Edits to an antibody Fv modelled against a MazG catalytic core domain

Target, the putative catalytic core domain of a MazG NTP pyrophosphohydrolase from Candidatus Pacearchaeota: MKTREMNYELIRVRLIDIYEEYNKEQTKKAALIKMEEVAKEYEDVLDLLDDTLNCAIGIMDAISKGEIKDKKEEESLIGEILKELKEKSYLGGGE

Starting Fv: VH: EVKLVESGEGLVKPGGSLKLSCAASGFTFSSYAMSWVRQTPEKRLDWVAYIKYNGSSTYYADTVKGRFTISRDNARNTLYLQMSSLKSEDTAMYYCTRINGGKYGNAMDVWGTGTTVTVSS VL: DIVMTQSQKFMSTSVGDRVSVTCKASQNVSLIVAWYQQKSGQSPKVVIYSARIRFSGVPDRFTGSGSGTDFTLTISNVQSEDLAEYFCHQSRRRPSTFGGGTKLEIK

In silico complex, binder last:
């Protein structure tokens, strides 16, 4: 069984990296593939991720399916979730 | 069809006990976290309790902590809420909910039909 | 606890109108907000998750917006079937909390 603290902080860092890769044209496609891999890894253990991490995965899923039509809205969502991911900490015994 | 159906409705006196059940069908119950949410007569929604997919962790609202116990039987696809030391403020419609933790922000994407608990002298 | 405040308990509108239901959090909840619709005699249903993303099957006339402390559910081209009570919900901090609800009425 994975520990909550270690899994959450590792996942947070992976998601930050994926979002930052998405912001670069050269790595955008690779970022979407990596996000799908993260989502599949936790598919069978759906409550391992807290609401922030699930929100981050859900936003990228919506982007990959073309559900965010406006480019400025996409950039706003990415900016807001990156800010949240960077501000969140699991090191002190998180959720 | 994904479905949650609560049962165990009752009229009880203050200090009494009642056990609610929630039967799940149409999905892999053991893969989902579950919650109980209640709706007061004033229509306010209050989160009550949460249980992890395997039952290893539970969380409770402060107002019910020590009085209510959430549990699950994954072999029977059933969620439970054991209520004791009931108070008049526990009067509500009780819903079980499925938490979709994959990529939907842990939204409660399935709600049961609800079961009524009335606590009065 | 984070208090979610829906300042309008009731709102009246007409079919075809645009209406906005507001929700304010007592502290920053980022994008960790969902909107639930409850029609009379029915259980709540999620319509928006992650503040701004429509749940599957929800008509595109429903739009979520906001982040941080101020959130809005906007319904454009209101239809008679949109008559319901609407609740915002935060889950950034335990315990998760709901707004008090806004009942949308059709004139």

The site was a largely helical surface where acidic residues (Asp47, Asp51, Glu80, Glu84) bordered a nonpolar patch (Cys55, Ile59, Leu77, Ile81). Target residues carry no prefix, H: and L: mark the heavy and light chains, and numbering is sequential along each chain. Every structure and outcome described here was computed rather than measured. Each mutant was made from, and compared with, the best design so far, called the working design.

Mutant H:p.Tyr59Ala/H:p.Gly102Gln/H:p.Gly105Asp scored far below the starting design and had no reliable pose. H:Tyr59 in CDR-H2 had made no steady contact, while the CDR-H3 glycines had grazed the target around Asn54. The new aspartate may have been crowded there, or repelled by Asp51.

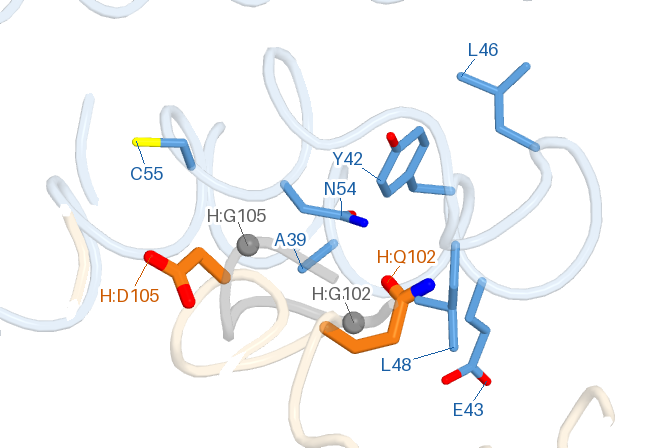
H:p.Gly102Gln and H:p.Gly105Asp near Leu46, Asn54 and Cys55, with old side chains gray, new ones orange and target residues blue. These views use one predicted model apiece and draw its polar contacts as dashes; only those that persist from model to model count as bonds in the text.

With H:p.Asn54Val/L:p.Ser30Arg/L:p.Ser50Thr, predicted binding was much weaker. H:Asn54 had lacked steady contacts, L:Ser30 in CDR-L1 had rested against Glu84, and L:Ser50 in CDR-L2 had brushed Cys55 and Ile59. Arginine might have complemented the glutamate, but no dependable pose emerged to explain the loss.

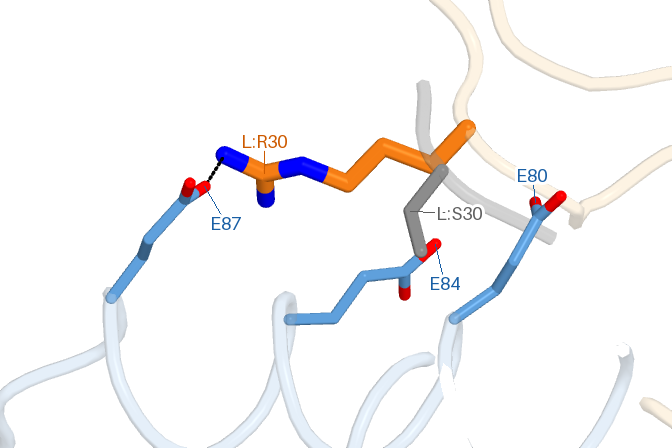
L:p.Ser30Arg with Glu80, Glu84 and Glu87.

H:p.Tyr32Phe/L:p.Ser30Tyr/L:p.Ser50Leu scored about level with the working design and was not kept. H:Phe32 in CDR-H1, like the tyrosine, made no steady contact. L:Tyr30 still lay against Glu84, and L:Leu50 met Gly58. As the pose shifted, Asp51 gained a salt bridge from L:Arg92 but lost a hydrogen bond from H:Asn106, so gains and losses may have cancelled.

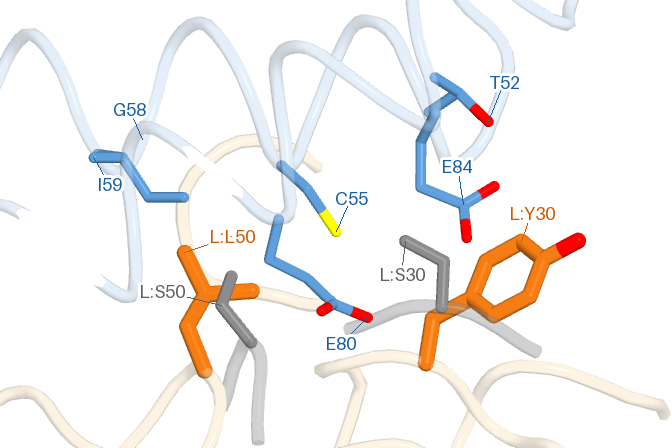
L:p.Ser30Tyr and L:p.Ser50Leu with Cys55, Gly58, Ile59 and Glu84.

Predicted binding was far weaker for H:p.Gly101Arg/H:p.Lys103Gly/H:p.Asn106Gly, all in CDR-H3. H:Lys103 had leaned on Asp61, and H:Asn106 had hydrogen-bonded to Asp51 and Asn54. Both side chains were removed, while a long arginine replaced a glycine skimming Leu46 and Asn54. The pose became uncertain, and the effects could not be separated.

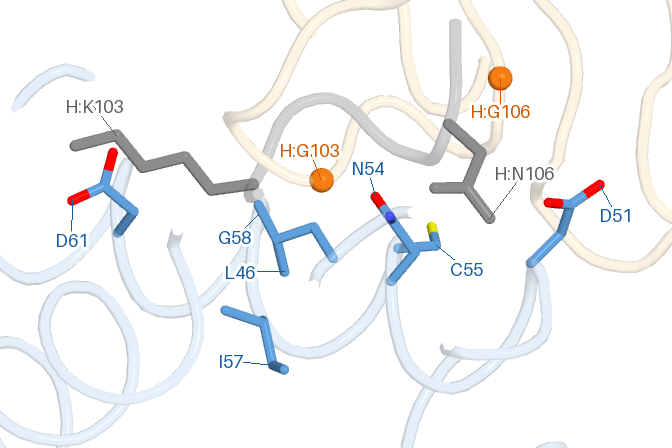
H:p.Lys103Gly and H:p.Asn106Gly with Asp51, Asn54 and Asp61.

H:p.Tyr32Arg/H:p.Ser56Ile/L:p.Leu31Phe fell far below the working design, without a trustworthy pose. Of the replaced residues, only L:Leu31 in CDR-L1 had made steady contacts, nestling among Leu77, Glu80 and Ile81. A rigid aromatic ring may have fitted that space poorly.

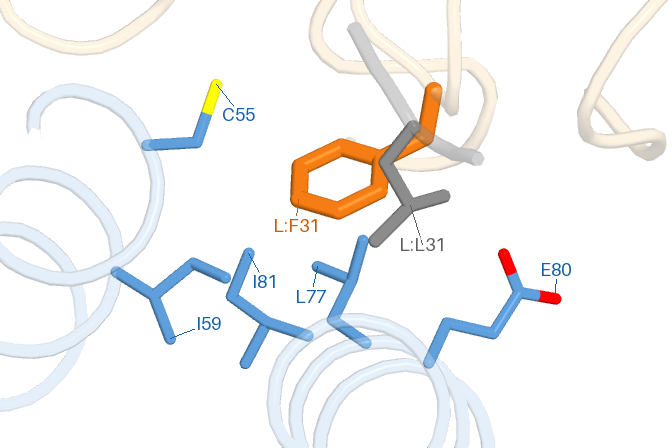
L:p.Leu31Phe with Leu77, Glu80 and Ile81.

H:p.Gly105Leu/L:p.Ser30Met/L:p.Ser50His gave weaker predicted binding and no settled pose. Methionine replaced the serine beside Glu84, and the other edits enlarged small residues that had both lightly touched Cys55. Crowding there was a plausible cause, although leucine at L:50 had been accommodated earlier.

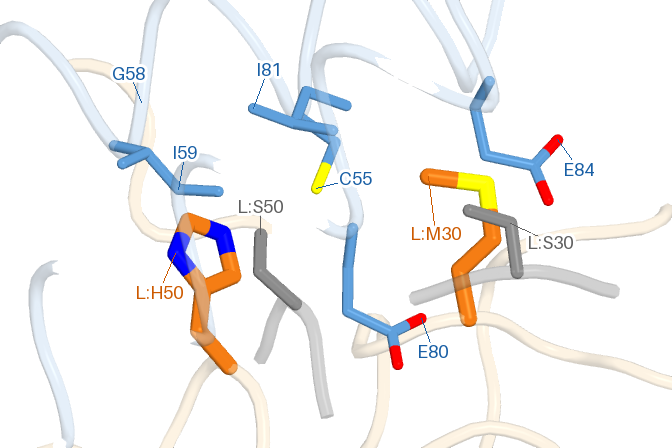
L:p.Ser30Met and L:p.Ser50His with Cys55, Ile59 and Glu84.

Mutant H:p.Tyr32Val/H:p.Tyr50Gly/H:p.Lys52Arg scored below the working design and could not be placed with confidence. H:Tyr32 had made no steady contact, and the two CDR-H2 residues had only grazed Asp47. Arginine preserved the positive charge facing that aspartate, and the contacts left the decline unexplained.

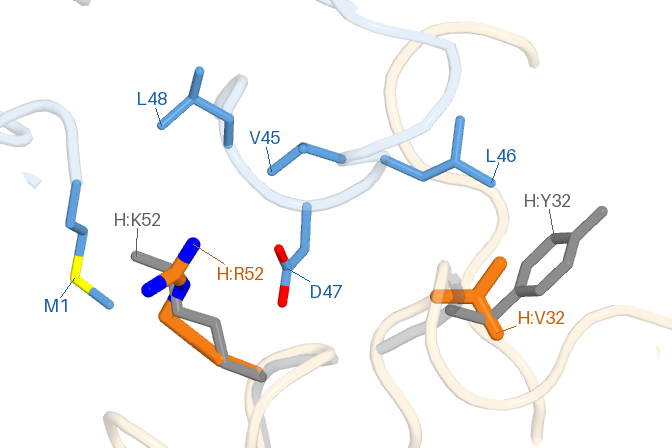
H:p.Lys52Arg and H:p.Tyr32Val, overlaid on the working design's pose, with Leu46, Asp47 and Leu48.

For H:p.Ile51Tyr/H:p.Lys52Phe/H:p.Gly105Tyr, predicted binding was much weaker, and the pose was unreliable. H:Ile51 in CDR-H2 had not engaged the target. Phenylalanine removed a positive charge near Asp47, and tyrosine put a ring where glycine had skirted Asp51, Asn54 and Cys55. Either could have contributed.

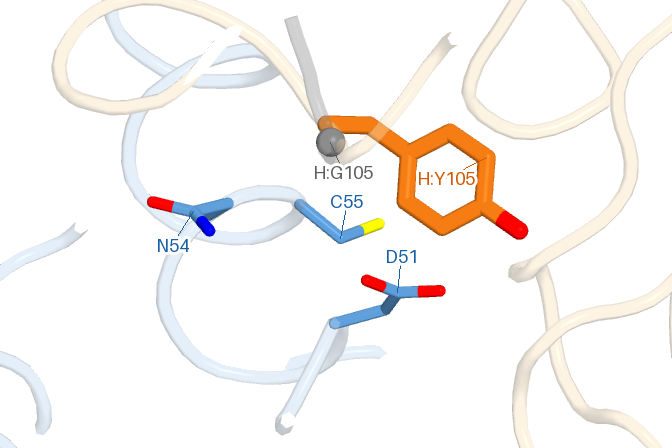
H:p.Gly105Tyr with Asp51, Asn54 and Cys55.

H:p.Tyr50Phe/L:p.Ile32Phe/L:p.Ser50Gly scored far below the working design, with no credible pose. L:Ile32 in CDR-L1 had fitted against Asp51, Thr52 and Cys55, and phenylalanine may have been too bulky there. The other edits removed a hydroxyl near Asp47 and a small side chain near Cys55 and Ile59.

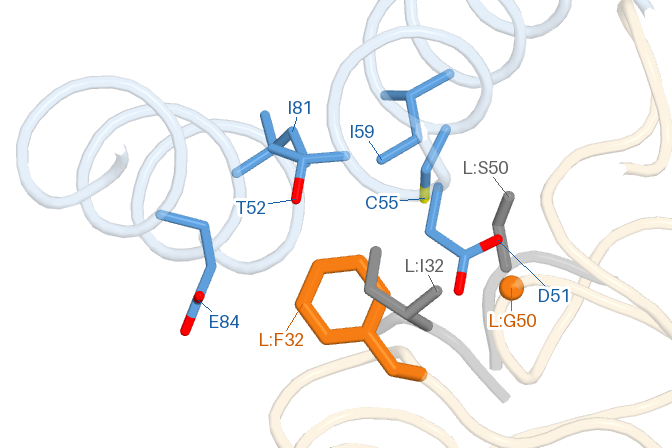
L:p.Ile32Phe and L:p.Ser50Gly with Asp51, Thr52, Cys55 and Ile59.

Predicted binding was weaker with H:p.Ala33Ile/H:p.Tyr53Phe/H:p.Gly105Ala. H:Ile33 in CDR-H1 reached Leu49, whereas alanine had brushed Asp47, and H:Ala105 pressed more closely on Cys55 than glycine had. H:Phe53 in CDR-H2 still lay against Asp47 but lacked the tyrosine's backbone hydrogen bond to it. The added nonpolar contact may not have repaid that loss.

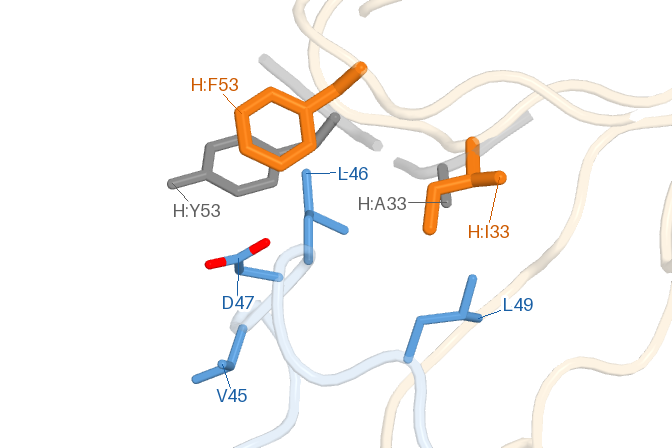
H:p.Tyr53Phe and H:p.Ala33Ile with Leu46, Asp47 and Leu49.

H:p.Ser31Asp/H:p.Tyr50Arg/L:p.Ser50Ala scored above the working design and replaced it. H:Asp31 in CDR-H1 settled against Leu46, which serine had only grazed. L:Ala50 likewise made firmer contact with Cys55 and Ile59, a nonpolar pair suited to its methyl group. H:Arg50 lightly touched Asp51 rather than Asp47, bringing positive charge to an acidic surface. No edit could be credited alone.

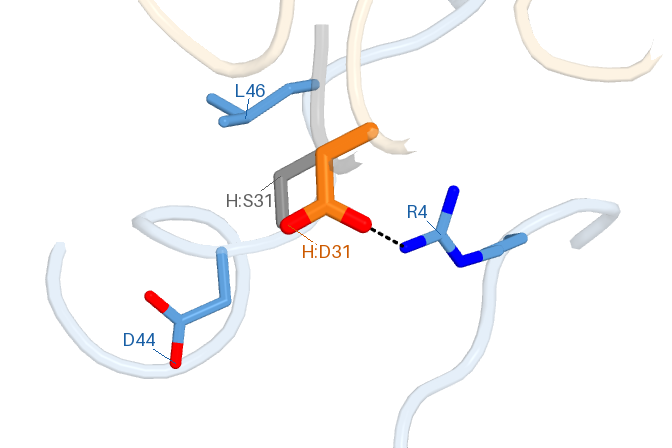
H:p.Ser31Asp with Arg4, Asp44 and Leu46.

With H:p.Tyr53Gly/H:p.Lys103Gly/H:p.Asn106Gly, predicted binding was stronger, and this mutant became the working design. H:Gly53 kept the backbone hydrogen bond to Asp47 without the ring. H:Lys103 had by then formed a salt bridge with Asp61 but also lay near the like-charged Lys65, and H:Asn106 had hydrogen-bonded to Leu49, Asp51 and Asn54. The glycines replacing them made only glancing contacts. The pose shifted, adding a hydrogen bond from H:Tyr59 to Arg4 and backbone-to-backbone bonds from H:Gly102 to Gly58 and from L:Ser91 to Asp51. Trimming side chains may have allowed a closer fit. The same two CDR-H3 edits had fared badly alongside H:p.Gly101Arg in the starting design, suggesting that the arginine or the background mattered.

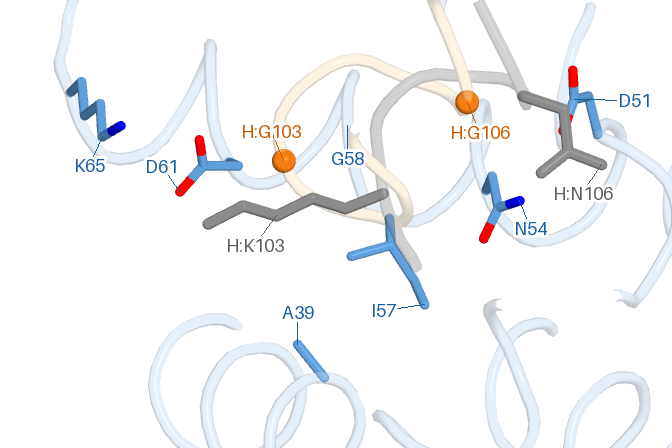
H:p.Lys103Gly and H:p.Asn106Gly with Asp51, Asn54, Gly58, Asp61 and Lys65.

H:p.Gly101Met/H:p.Gly102Arg/L:p.Arg52Tyr scored far below the new working design. H:Met101 reached Glu43, whereas glycine had brushed Asn54. H:Arg102 lost the backbone bond to Gly58 and sat near Lys65, where repulsion was likely. In CDR-L2, L:Tyr52 lay against Glu73 and Leu77 but gave up the arginine's hydrogen bond to Ser76. The pose moved, and light-chain contacts with Cys55, Glu80 and Ile81 were lost.

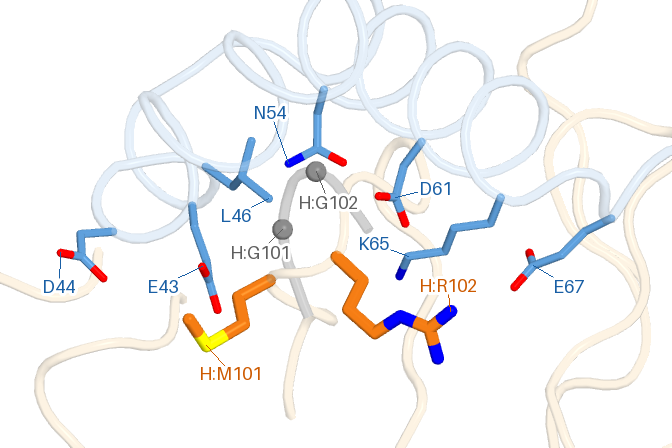
H:p.Gly102Arg and H:p.Gly101Met with Glu43, Asn54, Asp61 and Lys65.

Predicted binding was much weaker for H:p.Tyr59Val/H:p.Gly102Asp/H:p.Gly105Thr. Valine could not replace the tyrosine's hydrogen bond to Arg4, and H:Asp102 lost the bond to Gly58. H:Thr105 retained only a light touch on Cys55 from the glycine's wider contact. New packing of H:Tyr104 against Ala39 and Ile57 evidently did not compensate.

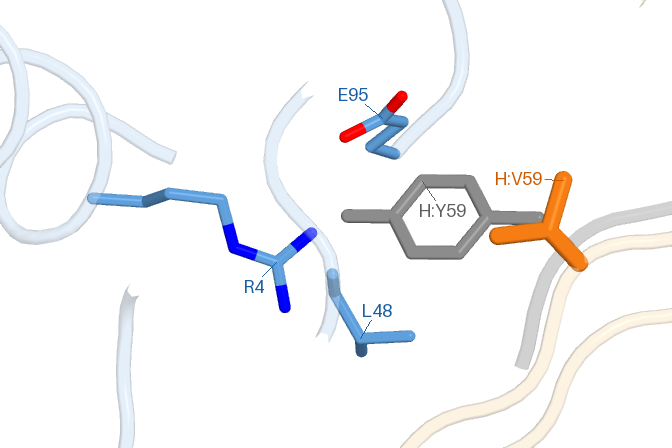
H:p.Tyr59Val with Arg4, Leu48 and Glu95.

Mutant H:p.Tyr32Leu/H:p.Ser57Leu/L:p.Leu31Met came out far below the working design. H:32 remained without steady contacts, while H:Leu57 in CDR-H2 newly met Arg4 and Leu48. L:Met31 kept Glu80 and Ile81 but exchanged Leu77 for Ile59. L:Ser67, L:Ser91 and L:Arg92 each lost a contact, suggesting that the light chain sat less well.

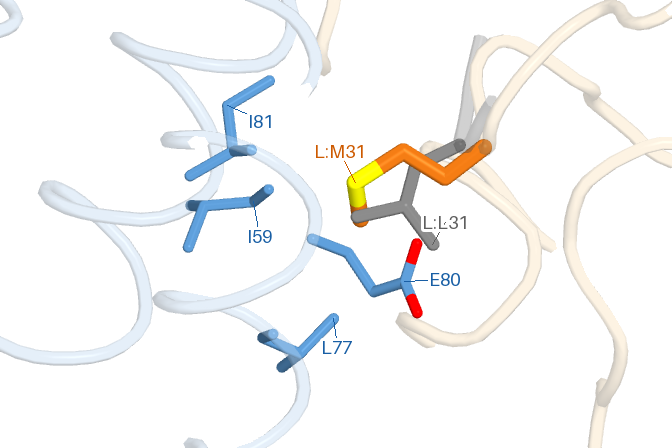
L:p.Leu31Met with Ile59, Leu77, Glu80 and Ile81.

H:p.Ile51Leu/H:p.Gly101Asn/L:p.Arg92His gave far weaker predicted binding. H:51 still made no steady contact, and H:Asn101 gained a hydrogen bond to the Leu46 backbone. In CDR-L3, L:Arg92 had formed a salt bridge with Glu84 and contacted Lys88. The shorter, mostly neutral histidine kept only packing and a hydrogen bond with Glu84. This probably contributed, as may the lost contacts of H:Ala33, H:Tyr59 and L:Ala50.

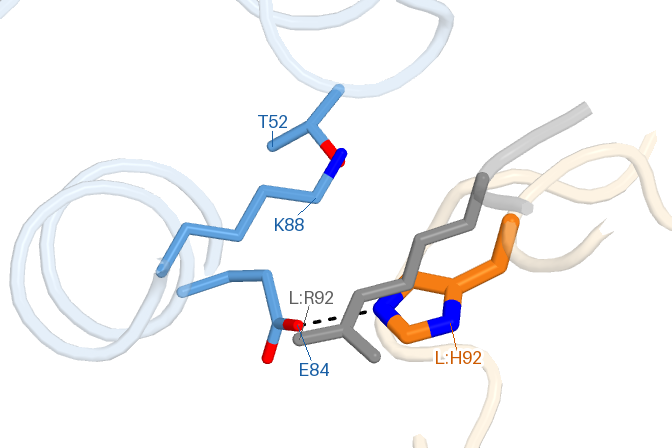
L:p.Arg92His with Thr52, Glu84 and Lys88.

The best design overall carried H:p.Ser31Asp/H:p.Tyr50Arg/H:p.Tyr53Gly/H:p.Lys103Gly/H:p.Asn106Gly/L:p.Ser50Ala. It scored far above the starting design, with a confidently predicted interface.

Final Fv: VH: EVKLVESGEGLVKPGGSLKLSCAASGFTFSDYAMSWVRQTPEKRLDWVARIKGNGSSTYYADTVKGRFTISRDNARNTLYLQMSSLKSEDTAMYYCTRINGGGYGGAMDVWGTGTTVTVSS VL: DIVMTQSQKFMSTSVGDRVSVTCKASQNVSLIVAWYQQKSGQSPKVVIYAARIRFSGVPDRFTGSGSGTDFTLTISNVQSEDLAEYFCHQSRRRPSTFGGGTKLEIK

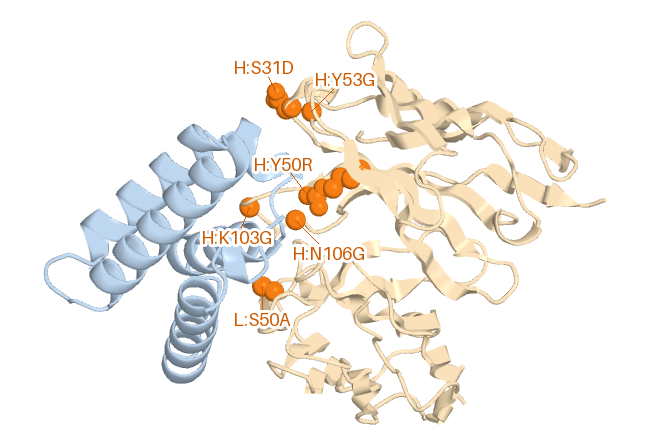
The whole final complex, with the target pale blue, the binder pale orange and side chains differing from the start as orange spheres.

The predictions favored positive side chains facing the target's acids, with H:Arg50 paired to Asp51, H:Lys52 to Asp44 and L:Arg92 to Glu84 in the final model. They also favored modest aliphatic residues on the nonpolar patch: L:Leu31 on Leu77 and Ile81, L:Ile32 and L:Ala50 on Cys55, and L:Ile53 on Ile59 and Ala62. Polar side chains at H:59, L:52, L:67 and L:91 supplied hydrogen bonds to Arg4, Ser76, Glu80 and Asp51, respectively, while glycines at H:53 and H:102 bonded through their backbones to Asp47 and Gly58.

Because edits always came in groups, the preferences at single positions remained inferences. Within that limit, the predictions favored a glycine-rich CDR-H3, since every mutant that added a side chain at H:101, H:102 or H:105 scored below its working design. They also argued against aromatic rings at L:31 and L:32, positive charge near Lys65, and losing the salt bridge to Glu84.